# Substitutions in a minibinder against a cyanobacterial DUF433 protein

Target, a DUF433 domain-containing protein from Cyanobacteriota: MNKRTQLLEVIAALPEELVDQALNYVQMLQHPIQITPGVCGGQARIRNTRIPLWTLVSYRQQGAPDEELLANYPGLTAEDLSAAWHYYEQNPEQIDQEIAQDDLV

Starting minibinder, 72 residues: DDEREERLYRRARRRFPDVAGRFSEAKLRELLRRFFERFFPPGDDEDPDEEAEDAEFLGDFAAFLRRKARLQ

Modelled complex:
């Protein structure tokens, strides 16, 4: 039995009082950009990884192509990068400030 | 932690030799220790997939080193 089928069976058997929590968790995993207190200093990150968006933006600003980023982070997908670039376009001041703060360390 | 830091140091030198080679060994170890403490803060429950975390660490550390080398 593959993992997808196992997951579906586990979800089908969930007690009703747990369904909302499980749905929220799955939706959070499917959203490519997450903000979680205590993880990456509360900075935006890729899914449930410890890869901050500002790090990816910083790589790109230094001339790294998407292919290099995917090679540097084996769990990263092209869809993750597309979401990161869109997020940066919507939140440029946030990300620019985070990059600048890292340069001072 | 010391053994994990040492393994990550060796992997960083193998994985990113051009950027890592721009720093002395002493400086690179200092930067890695500071970055390790930021990446893995004390008191956090570790993810059971330590290899995935280490791979993410190495990618983030290389980005940090590229910025440090550019600013020098």
């Amino acid at each position: 039995m593959n993992k997808r089928t196992q997951l579906l069976e586990v979800i089908a058997a969930l007690p009703e009082e747990l369904v909302d929590q499980a749905l929220n968790y799955v939706q959070m995993l499917q959203h490519p950009i997450q903000i979680t207190p205590g993880v990456c200093g509360g900075q935006a990150r890729i899914r449930n990884t410890r890869i901050p968006l500002w790090t990816l933006v910083s790589y790109r600003q230094q001339g790294a192509p998407d292919e290099e980023l995917l090679a540097n982070y084996p769990g990263l997908t092209a869809e993750d990068l597309s979401a990161a670039w869109h997020y940066y376009e919507q939140n440029p001041e946030q990300i620019d400030q985070e990059i600048a703060q890292d340069d001072l360390v | 932690d010391d053994e994990r830091e040492e393994r990550l140091y060796r992997r960083a030198r193998r994985r990113f030799p051009d950027v890592a080679g721009r720093f002395s060994e002493a400086k690179l170890r200092e930067l890695l220790r500071r970055f390790f403490e930021r990446f893995f803060p004390p008191g956090d429950d570790e993810d059971p997939d330590e290899e995935a975390e280490d791979a993410e660490f190495l990618g983030d550390f290389a980005a940090f080193l590229r910025r440090k080398a550019r600013l020098q």

The site on the target combined a loop around Arg50, an aromatic patch formed by Tyr59 and Tyr73, and an acidic stretch at Asp102 and Asp103. Helix 4 of the starting binder reached all three, supported by helix 3 and the loop between the two helices. All structures and binding outcomes described here were computed by a structure prediction model, and none was measured. Each step was made from, and compared with, the best design up to that point, called the reference.

## Helix 3 and the adjoining loop

Step 1 tried D44Q in the binder loop after helix 3, and predicted binding rose. Asp44 had formed a salt bridge with target Arg50, whereas the neutral Gln44 only grazed it. The contacts did not explain why giving up a charge pair helped, although Arg50 had another acidic partner in binder Glu53, which may have made this one dispensable. D44Q was carried forward.

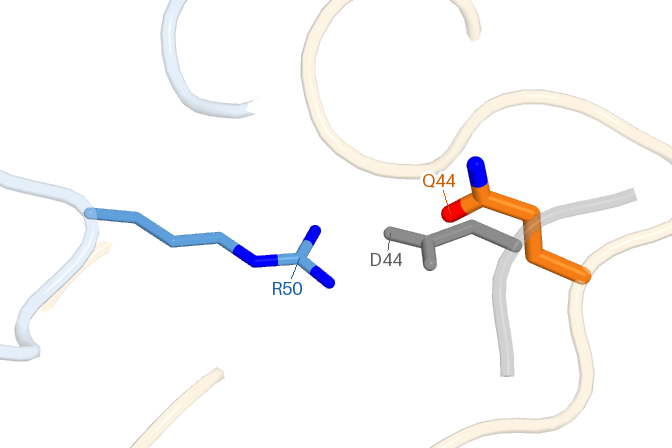
Binder substitution D44Q beside target Arg50, with the old side chain in gray, the new one in orange and the target residue in blue. Only one of the repeated predictions is pictured each time, with dashes for its possible hydrogen bonds; only those that persist from model to model count as bonds in the text.

Step 2 assessed F35L in binder helix 3, and the computed verdict was detrimental. Phe35 had no steady contact with the target, yet the leucine variant could not be placed with confidence. The larger aromatic ring may have supported the binder's own packing. Phe35 was retained.

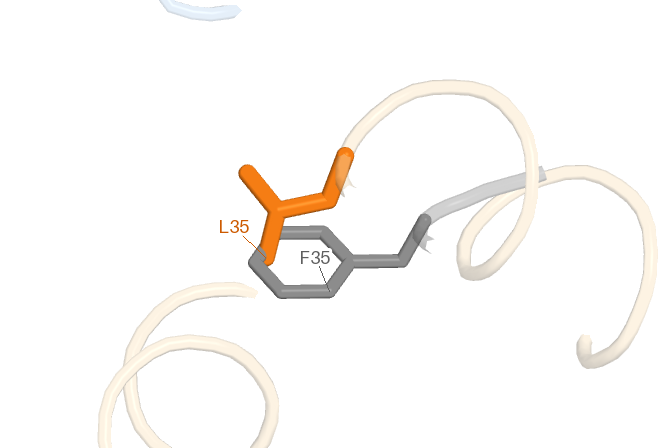
Binder substitution F35L, with no target residue close enough to be drawn.

## The Tyr73 patch and outlying binder positions

In step 3, D47V in the binder loop and D60N in helix 4 together left modelled target engagement comparable to the reference. Binder position 47 made no lasting target contact as either residue. Binder Asp60 had packed against target Tyr73 and hydrogen-bonded to it through both side chain and backbone. Asn60, similar in shape, kept these contacts and added a hydrogen bond to the backbone of target Arg50, consistent with an amide's ability to donate one. Neither substitution was kept.

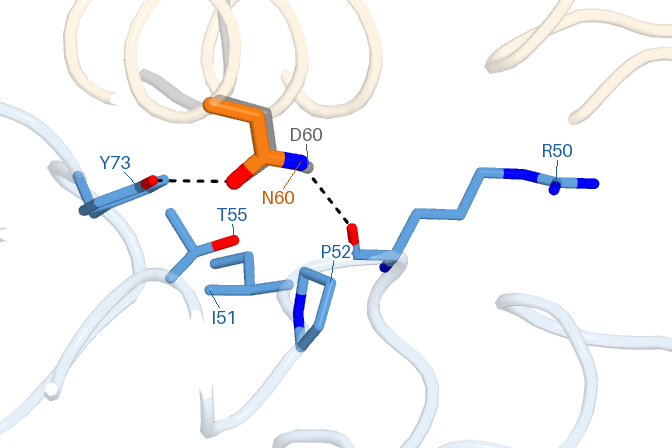
Binder substitution D60N among target Arg50, Ile51, Pro52, Thr55 and Tyr73.

Step 4 tried D47V alone, and predicted binding dropped. Binder Asp47 had no steady partner on the target, so lost contacts could not account for the uncertain placement of the variant. A branched, hydrophobic valine may have suited this acidic loop poorly. The reference was unchanged.

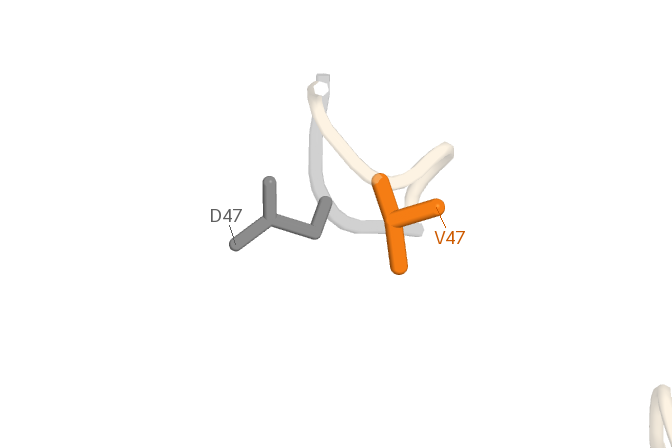
Binder substitution D47V, with no target residue within drawing distance.

Step 5 assessed D60I in binder helix 4, which the model judged strongly detrimental. No reliable complex was obtained. Isoleucine cannot make the side-chain hydrogen bond that Asp60 made to target Tyr73, and its branched shape may also have fitted badly. It was discarded.

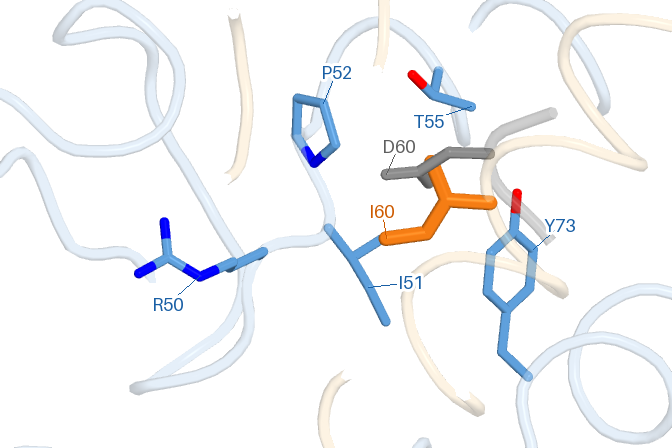
Binder substitution D60I with target Arg50, Ile51, Pro52, Thr55 and Tyr73.

In step 6, D60N alone reduced predicted engagement relative to the reference. The model found no dependable binding mode, so the contacts with target Tyr73 could not be confirmed, and Asp60 stayed in the binder. Both substitutions of step 3 were thus unfavorable singly but about neutral together, a result the contacts left unexplained.

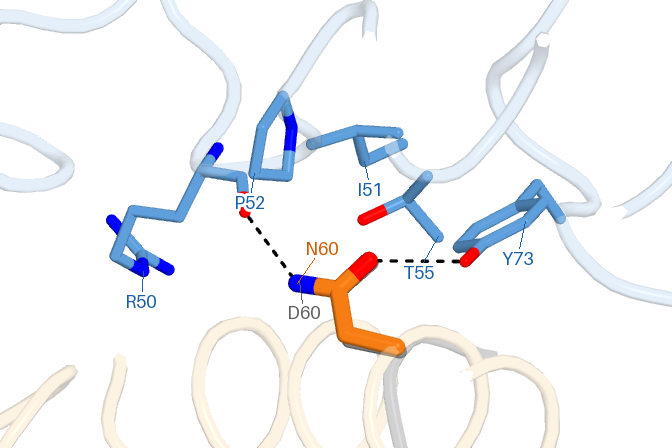
Binder substitution D60N near target Thr55, Tyr73 and residues Arg50 to Pro52.

Step 7 tried R34Q in binder helix 3, and predicted binding held steady. Neither arginine nor glutamine engaged the target consistently, suggesting that the positive charge mattered little here. The substitution was not adopted.

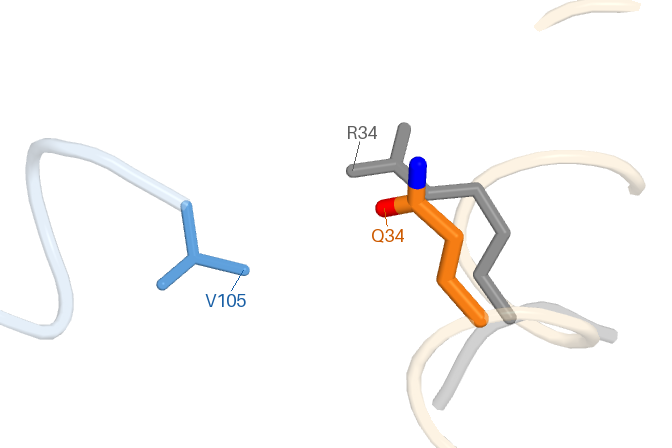
Binder substitution R34Q with target Val105.

Step 8 assessed D60Y, and the computed verdict was strongly detrimental. The variant had no well-defined position on the target. A phenol ring was probably too bulky for the space where the binder's short aspartate met target Tyr73. The reference stood.

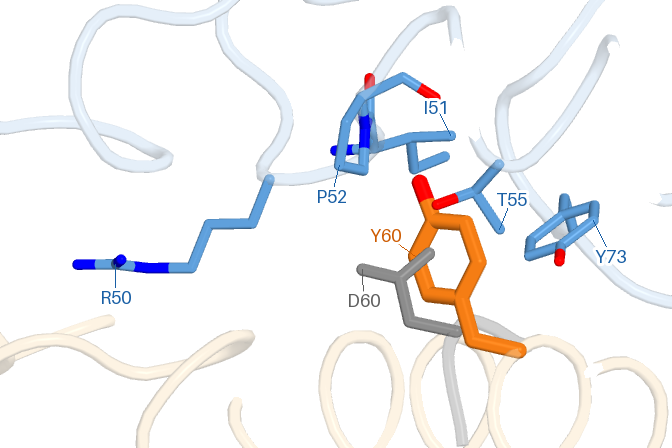
Binder substitution D60Y among target Arg50, Ile51, Pro52, Thr55 and Tyr73.

## The Cys40 loop, Trp54 and the tyrosine patch

In step 9, F39I in binder helix 3 and F64V in helix 4 greatly improved predicted engagement. Phe39 had packed against target Arg50 and bonded to it through its own backbone. Ile39 kept both contacts, also packed against target Cys40 and Pro52, and formed a backbone-to-backbone hydrogen bond with Cys40. Phe64 had only brushed target Asp102 and Val105, whereas Val64 sat against target Trp54 and Asp102.

Elsewhere, binder Phe35 now rested on target Trp54, binder Phe40 met target Arg50, and the backbone of binder Arg38 bonded to that of target Gly41. Hydrogen bonds from binder Arg15 and Arg67 to target Ala71 and Ser58, respectively, were lost. Smaller hydrophobic side chains may have let the helices settle closer to the target, but neither substitution was tested alone, so the gain belonged to the pair. Both were carried forward.

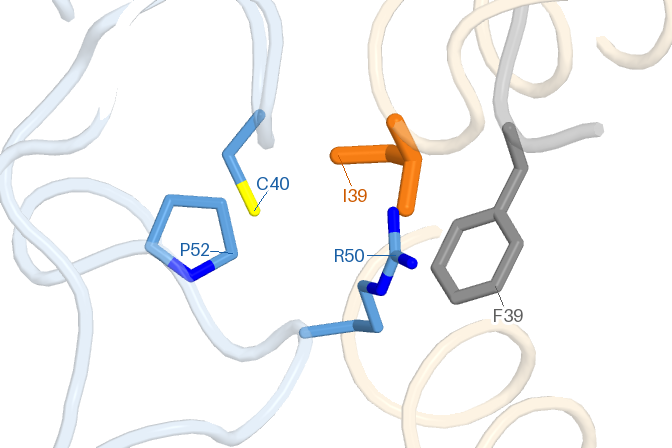
Binder substitution F39I with target Cys40, Arg50 and Pro52.

Step 10 tried R38Y in binder helix 3 together with D60Y, and predicted binding dropped sharply. In the reference, Arg38 formed a salt bridge with target Asp102, while Asp60 now hydrogen-bonded to and packed against both target Thr55 and Tyr73. With two bulky, neutral rings in their place, the binder could not be positioned reliably. D60Y had already been damaging alone, so the effect of R38Y remained unknown. Both were rejected.

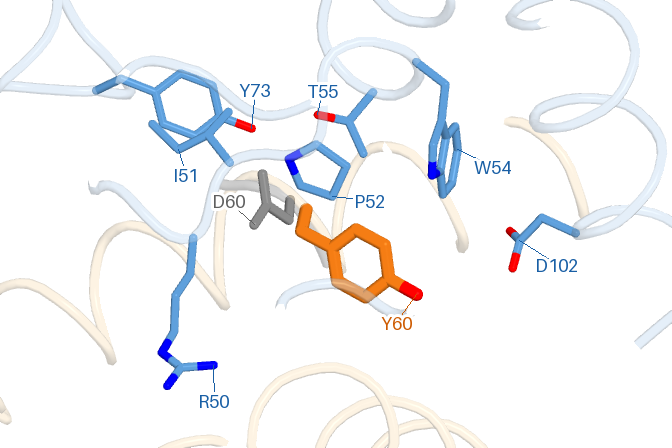
Binder substitution D60Y with target Arg50, Ile51, Pro52, Trp54, Thr55, Tyr73 and Asp102.

Step 11 assessed D60N on this reference, and the model judged it strongly detrimental. Binder Asn60 kept its contacts with target Tyr73 and bonded to the backbone of target Arg50, but lost the hydrogen bond to target Thr55. Binder Ile39 also lost its backbone bond to target Cys40, and binder Pro41 and Glu56 stopped packing against target Gly38 and Arg50, respectively. New packing of binder Arg38 against target Asp102 evidently did not compensate. Asp60 was retained.

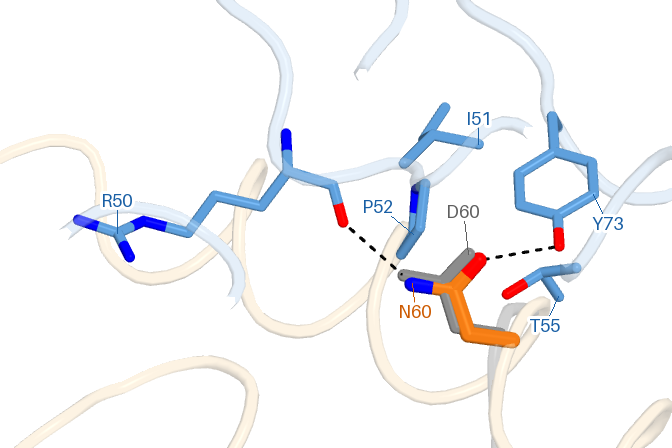
Binder substitution D60N beside target Arg50, Ile51, Pro52, Thr55 and Tyr73.

In step 12, A62L in binder helix 4 improved modelled engagement. Ala62 had made only glancing contact with target Tyr59, and Leu62 lightly touched both Tyr59 and target Asn72. So small a change did not clearly explain the gain. Leucine may have covered the edge of the aromatic patch or steadied the binder's own fold. A62L was carried forward.

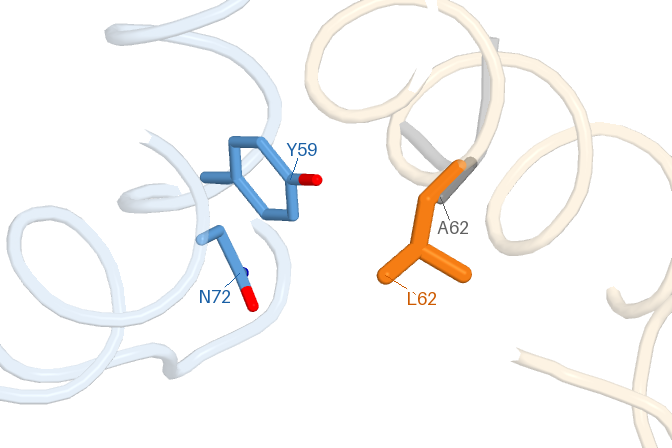
Binder substitution A62L with target Tyr59 and Asn72.

Step 13 tried D49P in the binder loop together with D60N, and predicted binding fell steeply. Binder position 49 had no stable target contact before or after. Asn60 hydrogen-bonded to target Thr55, Tyr73 and the Arg50 backbone, and binder Arg38 gained contacts with target Trp54 and Glu98. However, the backbone bond from Arg38 to target Cys40 disappeared, as did the packing of binder Ile39 and Pro41 against target Cys40 and Val39. Neither substitution was kept.

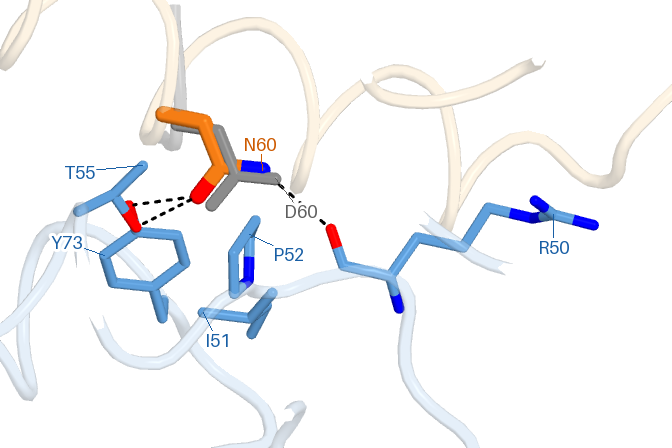
Binder substitution D60N with target residues Arg50 to Pro52, Thr55 and Tyr73.

Step 14 assessed D60N without the proline, and the computed verdict was again strongly detrimental. Binder Asn60 made the same local contacts as in step 13, but binder Arg38 and Ile39 both lost their backbone bonds to target Cys40, and binder Pro41 no longer packed against target Val39. D60N was therefore sufficient for a large loss and was rejected. Removing the charge, or accommodating the new bond to target Arg50, may have shifted the binder away from the Cys40 loop.

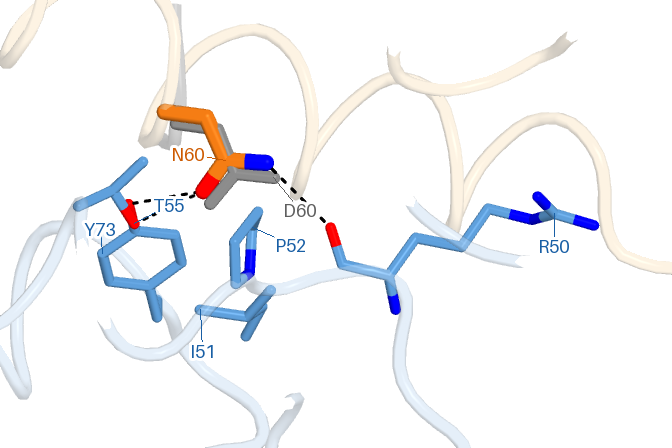
Binder substitution D60N shown with target Arg50, Ile51, Pro52, Thr55 and Tyr73.

## The target's C-terminus, Trp54 and Thr55

In step 15, K68A in binder helix 4 greatly reduced predicted engagement. Lys68 had hydrogen-bonded to the backbones of target Asp102 and Val105 and lain against Val105, which the short alanine scarcely reached. Binder Leu31, Arg34 and Phe35 gained packing against target Leu104, but binder Ile39, Glu56 and Val64 lost theirs against target Pro52, Arg50 and Asp102, respectively. The long, positive lysine probably held the target's acidic tail in place, and it was retained.

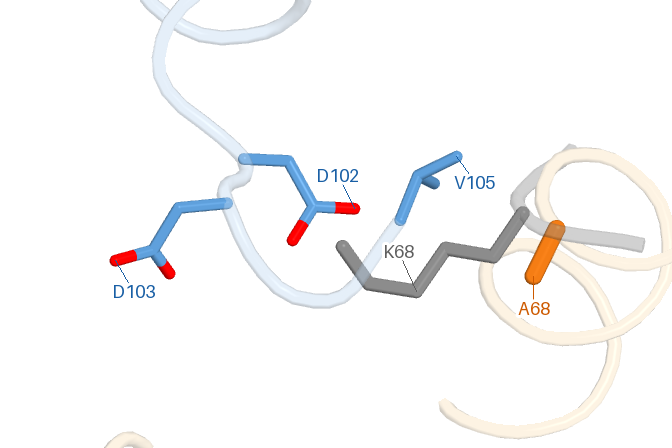
Binder substitution K68A with target Asp102, Asp103 and Val105.

Step 16 tried F35L in binder helix 3, and predicted binding dropped sharply. Unlike in step 2, Phe35 now packed against target Trp54, and the leucine variant again gave no trustworthy complex. Losing an aromatic contact may have added to whatever structural cost arose in step 2. The reference was unchanged.

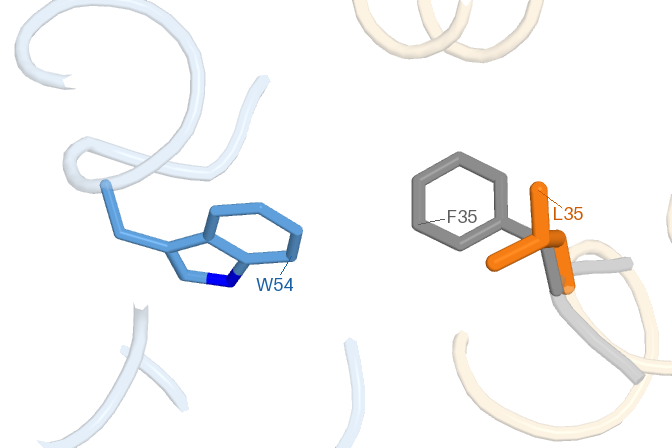
Binder substitution F35L beside target Trp54, with the variant laid onto the earlier design's pose.

In step 17, R13K in binder helix 1 combined with D60N left modelled engagement far below the reference. Binder position 13 held no persistent target contact as either residue. Asn60 kept the bonds to target Thr55 and Tyr73 and added the one to the target Arg50 backbone. Binder Arg38 again lost its backbone bond to target Cys40, and binder Pro41 and Glu56 lost packing against target Val39 and Arg50. The resemblance to step 14 pointed to D60N as the likely cause, and neither substitution was kept.

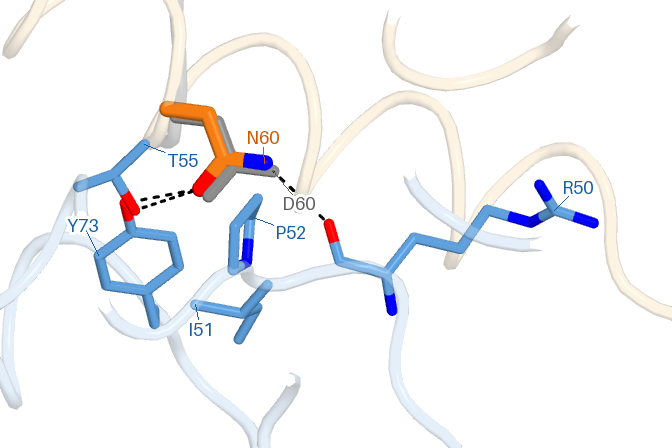
Binder substitution D60N next to target Arg50, Ile51, Pro52, Thr55 and Tyr73.

## The whole interface

The best design was that of step 12, which carried F39I, D44Q, A62L and F64V. It was predicted to bind far better than the starting design, and its interface was modelled with confidence.

Final sequence: DDEREERLYRRARRRFPDVAGRFSEAKLRELLRRFFERIFPPGQDEDPDEEAEDAEFLGDFLAVLRRKARLQ

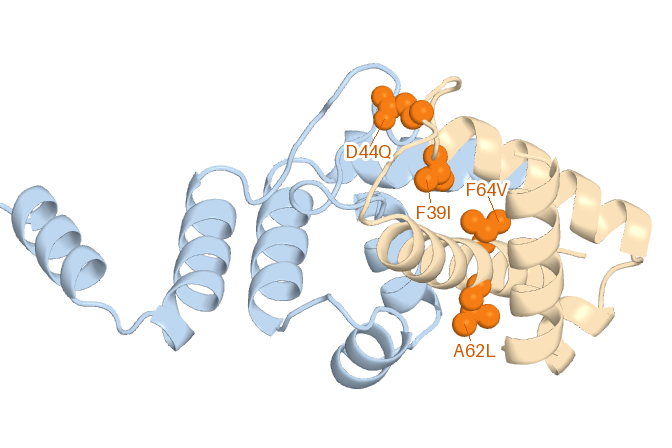
The final complex, with the target in pale blue, the binder in pale orange and the side chains that differ from the start as orange spheres.

The predictions favored a short, negatively charged aspartate at binder position 60, facing the hydroxyl groups of target Thr55 and Tyr73. They also favored compact hydrophobic residues at binder positions 39 and 64, tested only as a pair, an aromatic Phe35 against target Trp54, and a long, basic Lys68 at the target's tail. Around these, binder Arg38 and Ile39 paired backbones with the target's Cys40 loop, binder Glu53 and Glu56 engaged target Arg50, and binder Arg38, Arg66 and Arg67 formed salt bridges with target Asp102, Glu68 and Asp103, respectively. At the margins, glutamine was preferred at binder position 44 and leucine at 62, for less evident reasons.

The predictions weighed against shrinking binder Phe35 or Lys68, introducing Val47 alone, and placing isoleucine or tyrosine at position 60. Even asparagine there was disfavored, most strongly once the binder had engaged the Cys40 loop, although it gained a hydrogen bond locally.